Client: How does this nanobody sit on its target, a 3-oxoadipate enol-lactonase from Alphaproteobacteria?

Target: MLAVSRNGRILNAAFRPARGSAPVLAFSNSLGTDFRIWDDLVTRLPGDWGLLRYDTAGHGLSPGGLGMSIDDHGDDLVALFDAFGIERAVIVGLSVGGLIAQSVAIRHGARVAGLVLSNTGMKIGTPEIWNGRAEAIRTGGMDAIGDATMERWFSRAFREGRPAELLRWRTMLVHTPADSYIALGSAIRDADYRDRAGAISVPVLCIAGSEDSATPPETLRALAAAIPGATCEEIAGVGHLPCIEVPDKVAEIVASLVERVTT

Starting design: QVQLQESGGGLVQAGGSLRLSCAASGSISSFFYLGWYRQAPGKQRELVAVIIDKVIAYADSVKGRFTISRDNAKNTVYLQMDSLRPEDTAVYYCNAHLDSEAGEPYWGQGTQVTVSS

Predicted complex (target, then binder):
């Protein structure tokens, strides 16, 4: 793990350089998570691929995150590319990480080789949902949203069959600083790429979970429809975090996108 | 297909009380997110009060004066408004969501509350 500073901002990151001409993948996390959500997935990827993981500002071991837009978070990712000497990468973005990935592809398209957009959309939620969640957190702390978030993130089969994992991920969520979570939620509230996603010209593959109540499959199909040449894969019986629930299947899907990019 | 209809608005003097009701055309017991919002002329719609699962939250401007509640048997959400102030003047909207971040919420048509000084 490395602390990377650009313009006074510290970002907690882990980078494994590609060997030879192998591709580099960069991972952008969901709200209320840190980069540990990718742990199982990355063990299933080829050992010669470059891998960049980082904690979103205000999450995990990355301080700050207040007053940032999604475009500002995208600039953080590009700053990490600069710091690690990454000219171009495939970005794997989950939820808010999918919004960040869209921002980078739109605004810094030369740095993007392709996108895997998981459980995300061009416009996520409404101001009422995000402002209401912020008020619940201000009233009861992060623990106030703990149980509802577990129901939103994970399929019923996961929640009933893997209770130790559920508690582990709930713990990650509620350890997130409340003001940083609210700030990233506000960035999501204010983001809308519906008029700009059509400018994305790199290969794109969307991942949907059939049990995802936060970003249902229809949202991912709409995202894929807005981007020329994009496709969408729906995983049956899976919720909002398929990298946790079905890392083997997600690895297959990621590899298929990388194959399109390298041929 | 749940429809929401607000009632109970009107004109009241400062310091007075009103009770708003939001009647749903179907069951509200499965909604994770039930709320009241308001919009004053020339302002953005703002949160007033919300029930999220087991948590009730209020905007700072109404805390201690307003109470949100639900009656699942009547499929109704209430907003009890006490110690009303002129700045509470707005159209009040009932709002409901399933536990989803992607769809549009259900909204009522709104009810006017006017607080005279």

Consultant: The structures, and every gain or loss I describe, are computational estimates rather than measurements. Numbering is sequential along each chain, so any residue above 117 is the target's.

The binder covers a helical patch and its neighbouring loops. In CDR3, E101 forms salt bridges with the target's R133 and R152, D99 also pairs with R152, and backbone hydrogen bonds reach G125, S213 and A214. CDR2 lies along the target helix at G132, E135 and A136. Y33 in CDR1 and H97 in CDR3 rest against I129, while framework residues Y37 and W107 meet E128.

Client: Is D99S+E101D a favourable first step for binding?

Consultant: No, it is predicted to be unfavourable, and the variant has no reliable placement. Serine removes the charge D99 offers R152, while aspartate keeps the charge at 101 but shortens its reach. Either could matter. The starting design remains the running best.

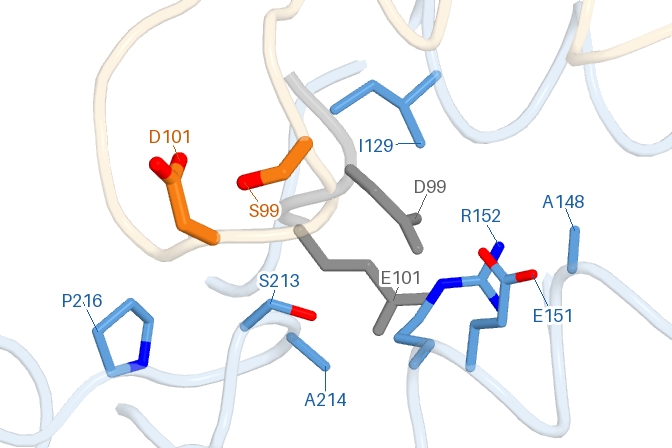
D99S+E101D overlaid on the earlier pose near R152 and S213, with old side chains gray, new ones orange and target residues blue. Only one of the repeated predictions is pictured each time, with dashes for its possible hydrogen bonds; the text goes by what most predictions agree on, which may be fewer bonds.

Client: Would ordering A57K give me a better binder than I have now?

Consultant: No, a worse one is expected. A57 in CDR2 sits against the target's E135, so lysine might seem a natural partner, yet its binding pose is uncertain. There may be too little room for a long side chain.

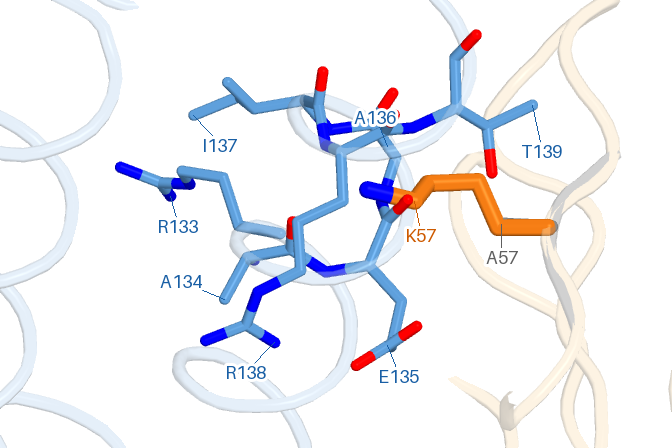
A57K overlaid on the earlier pose beside E135 and A136.

Client: Tell me what H97R+A102G does to affinity.

Consultant: It lowers predicted affinity, leaving no dependable pose. Arginine puts a long, charged group where H97 meets the nonpolar I129. Glycine removes the methyl that touches P216 and may loosen the backbone bonded to A214. Their effects can't be separated here.

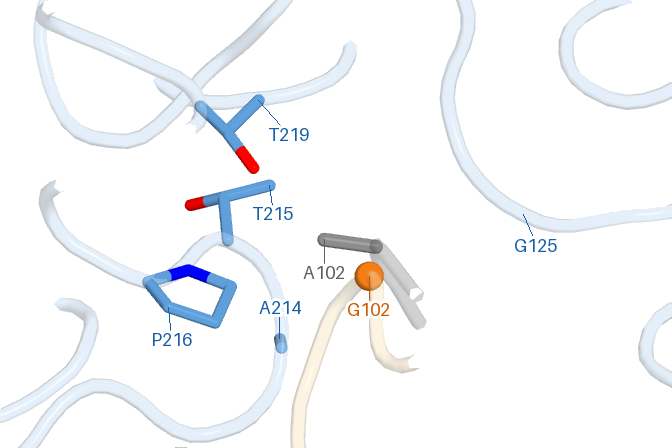
A102G overlaid on the earlier pose near A214 and P216.

Client: Is binding preserved, improved or reduced following S100G+E101S?

Consultant: Reduced, by prediction, with the placement in doubt. S100 hydrogen-bonds to the backbone of S213, and glycine has no side chain to offer. Serine at 101 cannot reproduce glutamate's salt bridges or fill the same space beside I124, W130 and A214.

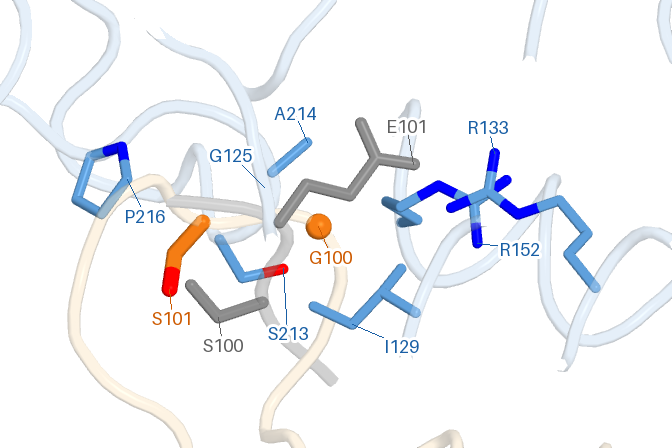
S100G+E101S with target residues including R133, R152 and S213.

Client: Is binding better after E101N, or not?

Consultant: Not. It is modelled as worse, without a trustworthy pose. This step isolates position 101. Asparagine is polar but shorter and neutral, so I infer that glutamate's reach, its charge or both help hold CDR3 against the target's arginines.

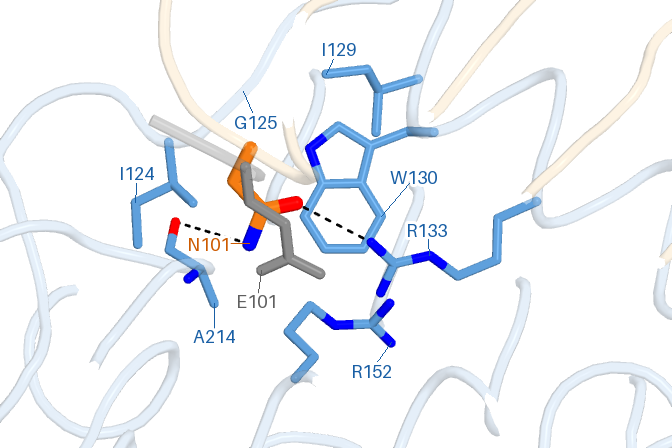
E101N among I124, W130, R133 and R152.

Client: Could you say whether S100T is a favourable change?

Consultant: Yes, it is computed to be favourable and becomes the running best. Threonine keeps serine's hydrogen bond to the backbone of S213, so that contact doesn't explain the gain. Its branched side chain may steady CDR3.

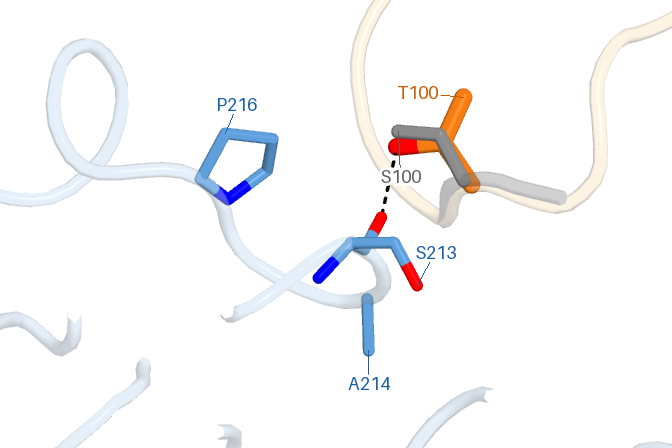
S100T beside S213, A214 and P216.

Client: Would adding Y33E+E101I give me a better binder?

Consultant: No, a much worse one is predicted, with no secure pose. In the running best, Y33 hydrogen-bonds to R133 and E101 forms a salt bridge with it. Isoleucine can't pair with arginine, and a new acid at 33 doesn't rescue the combination.

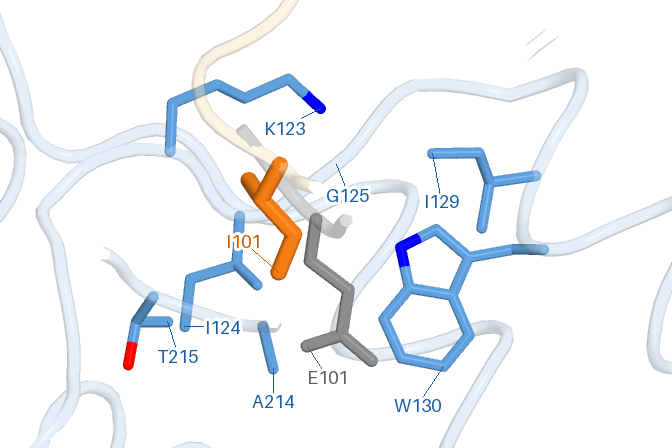
E101I near I124, W130 and A214.

Client: What does I56R+E104Y do to affinity?

Consultant: It lowers it sharply in the prediction, and the placement becomes unreliable. I56 in CDR2 only grazes T139, and E104 in CDR3 only grazes T126. Such light contacts don't explain so large a loss.

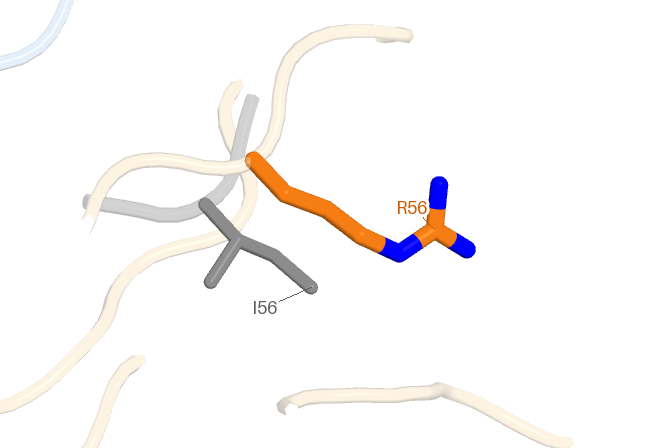
I56R, with no target residue close enough to be drawn.

Client: Following F32Q+Y33N, is binding preserved, improved or reduced?

Consultant: It is expected to be reduced. F32 rests against A148, whereas glutamine only brushes E151. Asparagine at 33 loses tyrosine's hydrogen bond to R133 and finds no consistent partner. Replacing both CDR1 rings with smaller amides seems to leave this patch poorly covered.

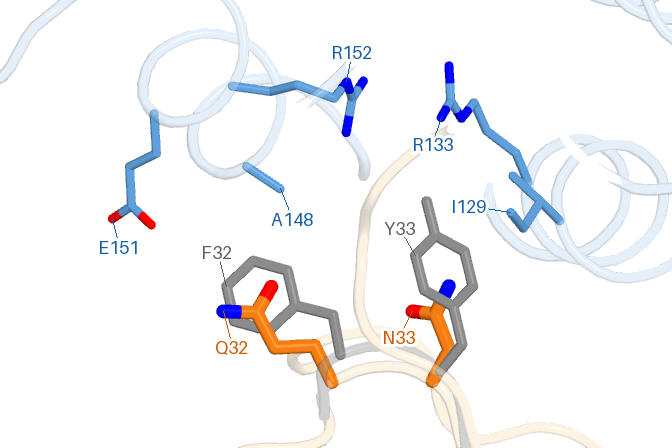
F32Q+Y33N with I129, R133, A148 and E151.

Client: Is binding better after T100L+E104S?

Consultant: No, it is computed to be far worse, and no pose is convincing. Leucine adds bulk and removes the hydroxyl that bonds to S213. That is a plausible cause, but serine also changes the charge at 104, near T126.

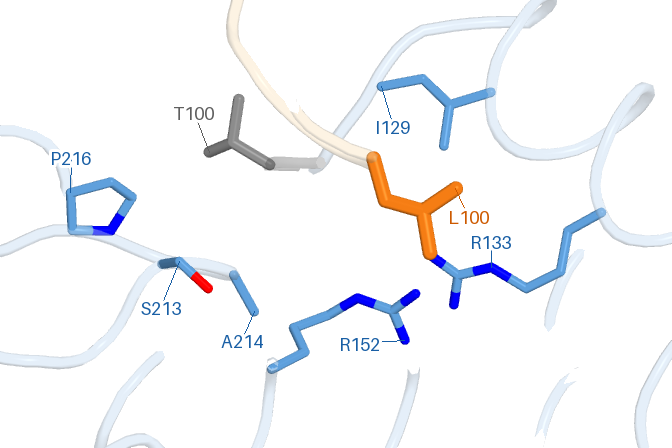
T100L overlaid on the earlier pose near S213, A214 and P216.

Client: Is Y33L+A102Q a favourable change?

Consultant: Yes, strongly favourable in the prediction. Both mutations join S100T in the running best. Leucine gives up the hydrogen bond to R133 and nestles against E128 and I129. Glutamine keeps alanine's contact with P216 and hydrogen-bonds to the backbones of G125 and A214, linking two target loops.

Nearby, the binder's F32 moves from A148 to S213, I52 trades A136 for I129 and R133, and D99 loses its salt bridge to R152. Closer nonpolar packing and the new hydrogen bonds probably outweigh the losses, though neither mutation can take sole credit.

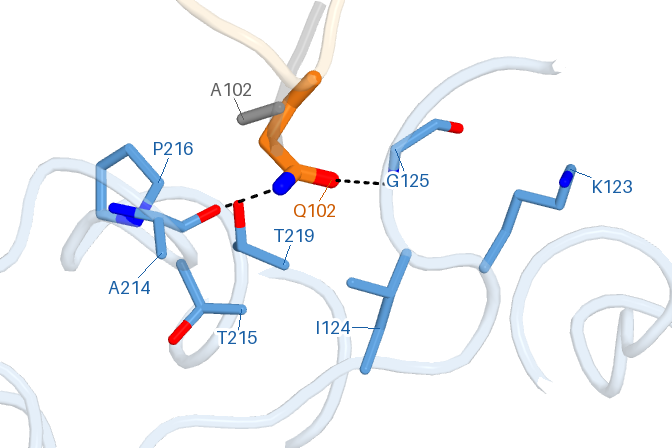
A102Q with G125, A214 and P216.

Client: Would ordering D53L+Q102T improve on what I have now?

Consultant: No, expect a much worse binder, with an uncertain pose. D53 in CDR2 pairs with both R133 and R152 in the running best, which leucine cannot do. Threonine is probably too short to span G125 and A214 as glutamine does.

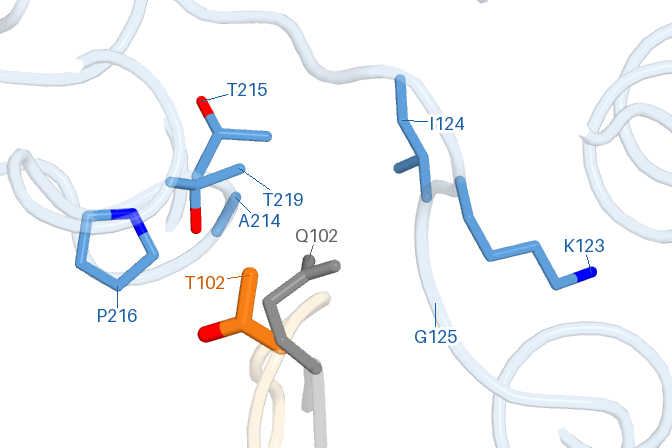
Q102T near G125, A214 and P216.

Client: Tell me what D53W+H97L does to affinity.

Consultant: It greatly lowers modelled affinity. Tryptophan keeps contact with I145 and A148 and touches R133 and A136, but both salt bridges disappear. Leucine at 97 meets E128 and I129 while losing histidine's hydrogen bond to T126. The binder shifts, taking F32 off S213 and L33 off I129. Nonpolar contact seems a poor substitute for these polar anchors.

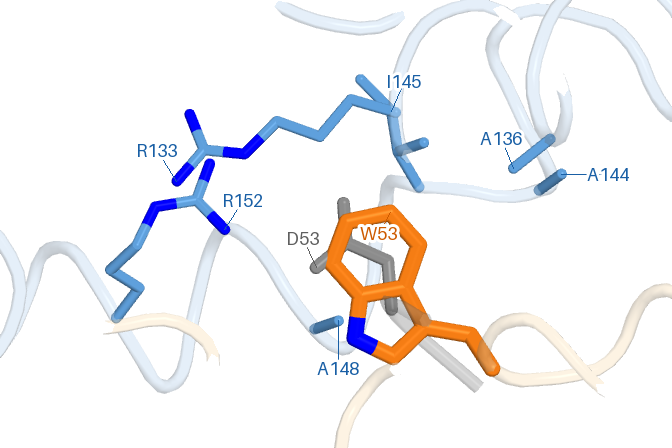
D53W among R133, I145, A148 and R152.

Client: Does L33P preserve, improve or reduce binding?

Consultant: It reduces predicted binding heavily, leaving no clear placement. Proline lacks leucine's reach toward E128 and I129, and it constrains the backbone and removes its amide hydrogen. Lost packing or a distorted CDR1 could each be responsible.

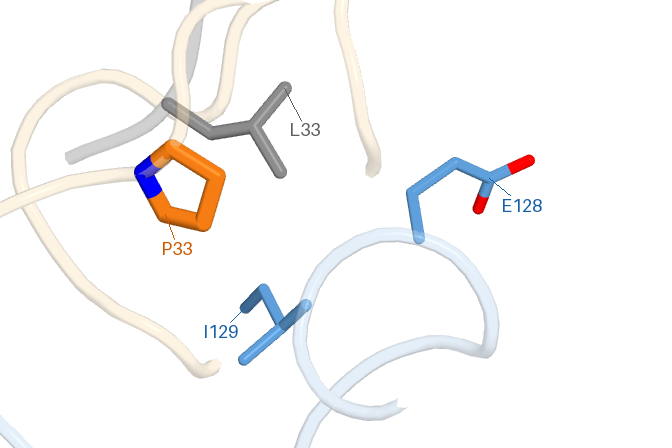
L33P beside E128 and I129.

Client: Is binding better after I52N, or not?

Consultant: Not. It is far worse as modelled, and the pose is doubtful. I52 lies against I129, G132 and R133, where glycine's lack of a side chain lets it approach the helix closely. Asparagine is similar in size but polar, which suggests this spot needs a hydrophobic group.

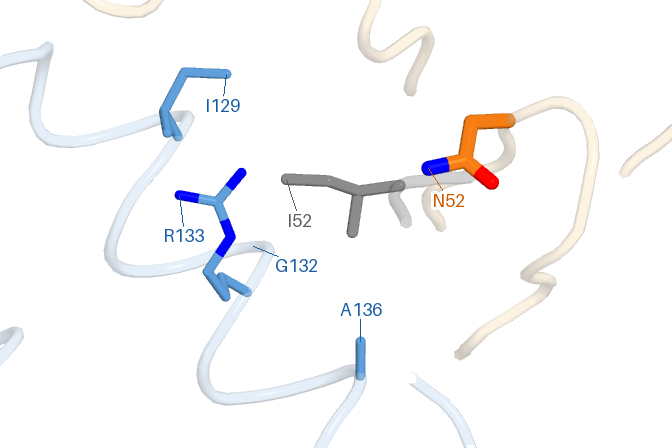
I52N overlaid on the earlier pose near I129, G132 and R133.

Client: Could you say whether T100S+Q102A is favourable?

Consultant: No, it is predicted to be very unfavourable. These reversions leave Y33L as the only mutation. Position 100 makes just light contacts either way, now that T100 merely brushes P216. Alanine still meets P216 but loses glutamine's hydrogen bonds to G125 and A214.

E101 gains contact with I124 and G125, but I52 leaves I129 and D53 loses its salt bridge to R133. Leucine at 33 therefore seems insufficient without one or both CDR3 mutations.

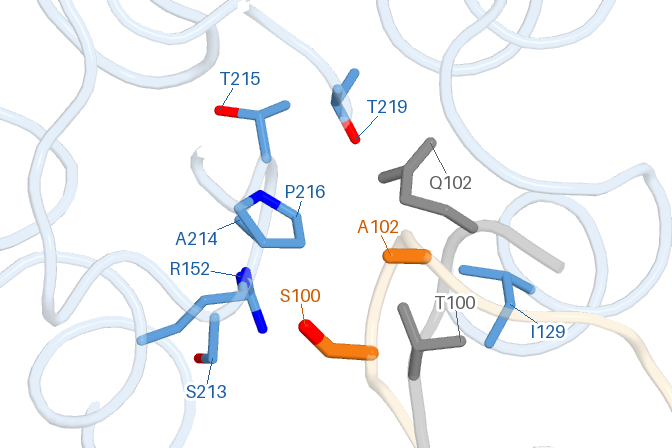
T100S+Q102A with S213, A214 and P216.

Client: Would H97R alone give me a better binder?

Consultant: No, a far worse one is expected, with no dependable pose. H97 hydrogen-bonds to T126 and fits against T126 and I129. Arginine could in principle pair with nearby E128, but this site seems to suit histidine's compact, polar ring.

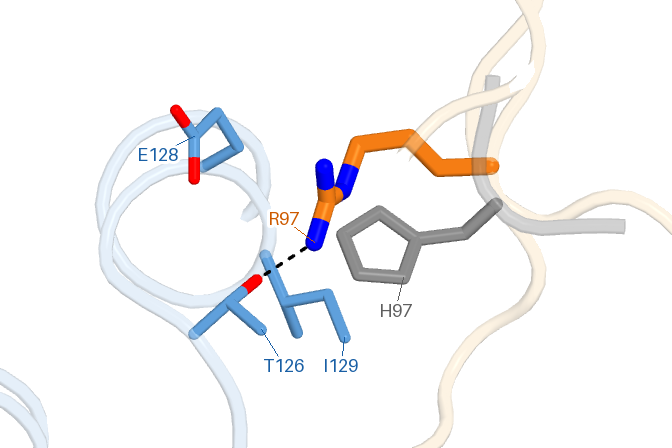
H97R near T126, E128 and I129.

Client: Which design comes out best overall?

Consultant: The one carrying Y33L+S100T+A102Q. It is predicted to bind far better than the start, with a confidently modelled interface.

Final design: QVQLQESGGGLVQAGGSLRLSCAASGSISSFFLLGWYRQAPGKQRELVAVIIDKVIAYADSVKGRFTISRDNAKNTVYLQMDSLRPEDTAVYYCNAHLDTEQGEPYWGQGTQVTVSS

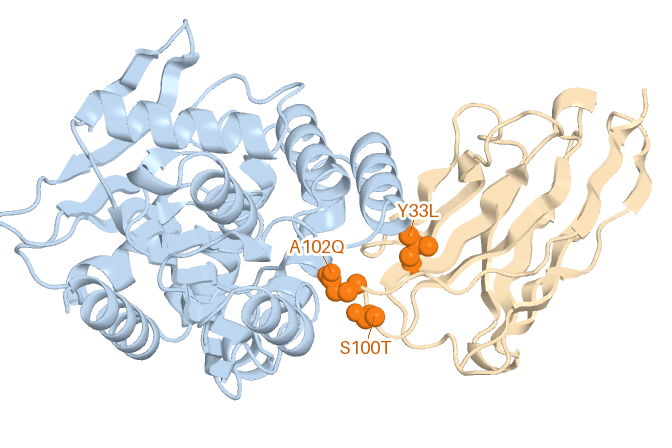
The final complex, with the target pale blue, the binder pale orange and side chains that differ from the start as orange spheres.

Client: What does this target want from a binder?

Consultant: The predictions favour close nonpolar packing on the target helix, surrounded by well-placed polar groups. On the binder, that means L33 against E128 and I129, hydrophobic I52 over G132, and small A57 beside E135. V55 covers A136, and Y37 and W107 meet E128, though these three are untested.

They favour acids facing the target's arginines: D53 for R133 and R152, and E101 for R133. K54 adds a salt bridge to E151. For the target loops, they favour histidine at 97 beside T126, threonine at 100, and glutamine at 102 reaching the backbones of G125 and A214.

Single mutations argue against proline at 33, asparagine at 52 or 101, lysine at 57 and arginine at 97. Paired mutations suggest, less firmly, avoiding hydrophobic replacements for D53 or E101 and shorter side chains at 102. The binder's E104 sits near the like-charged E128, but both pairs that replace it do much worse, so the predictions give no support for removing it.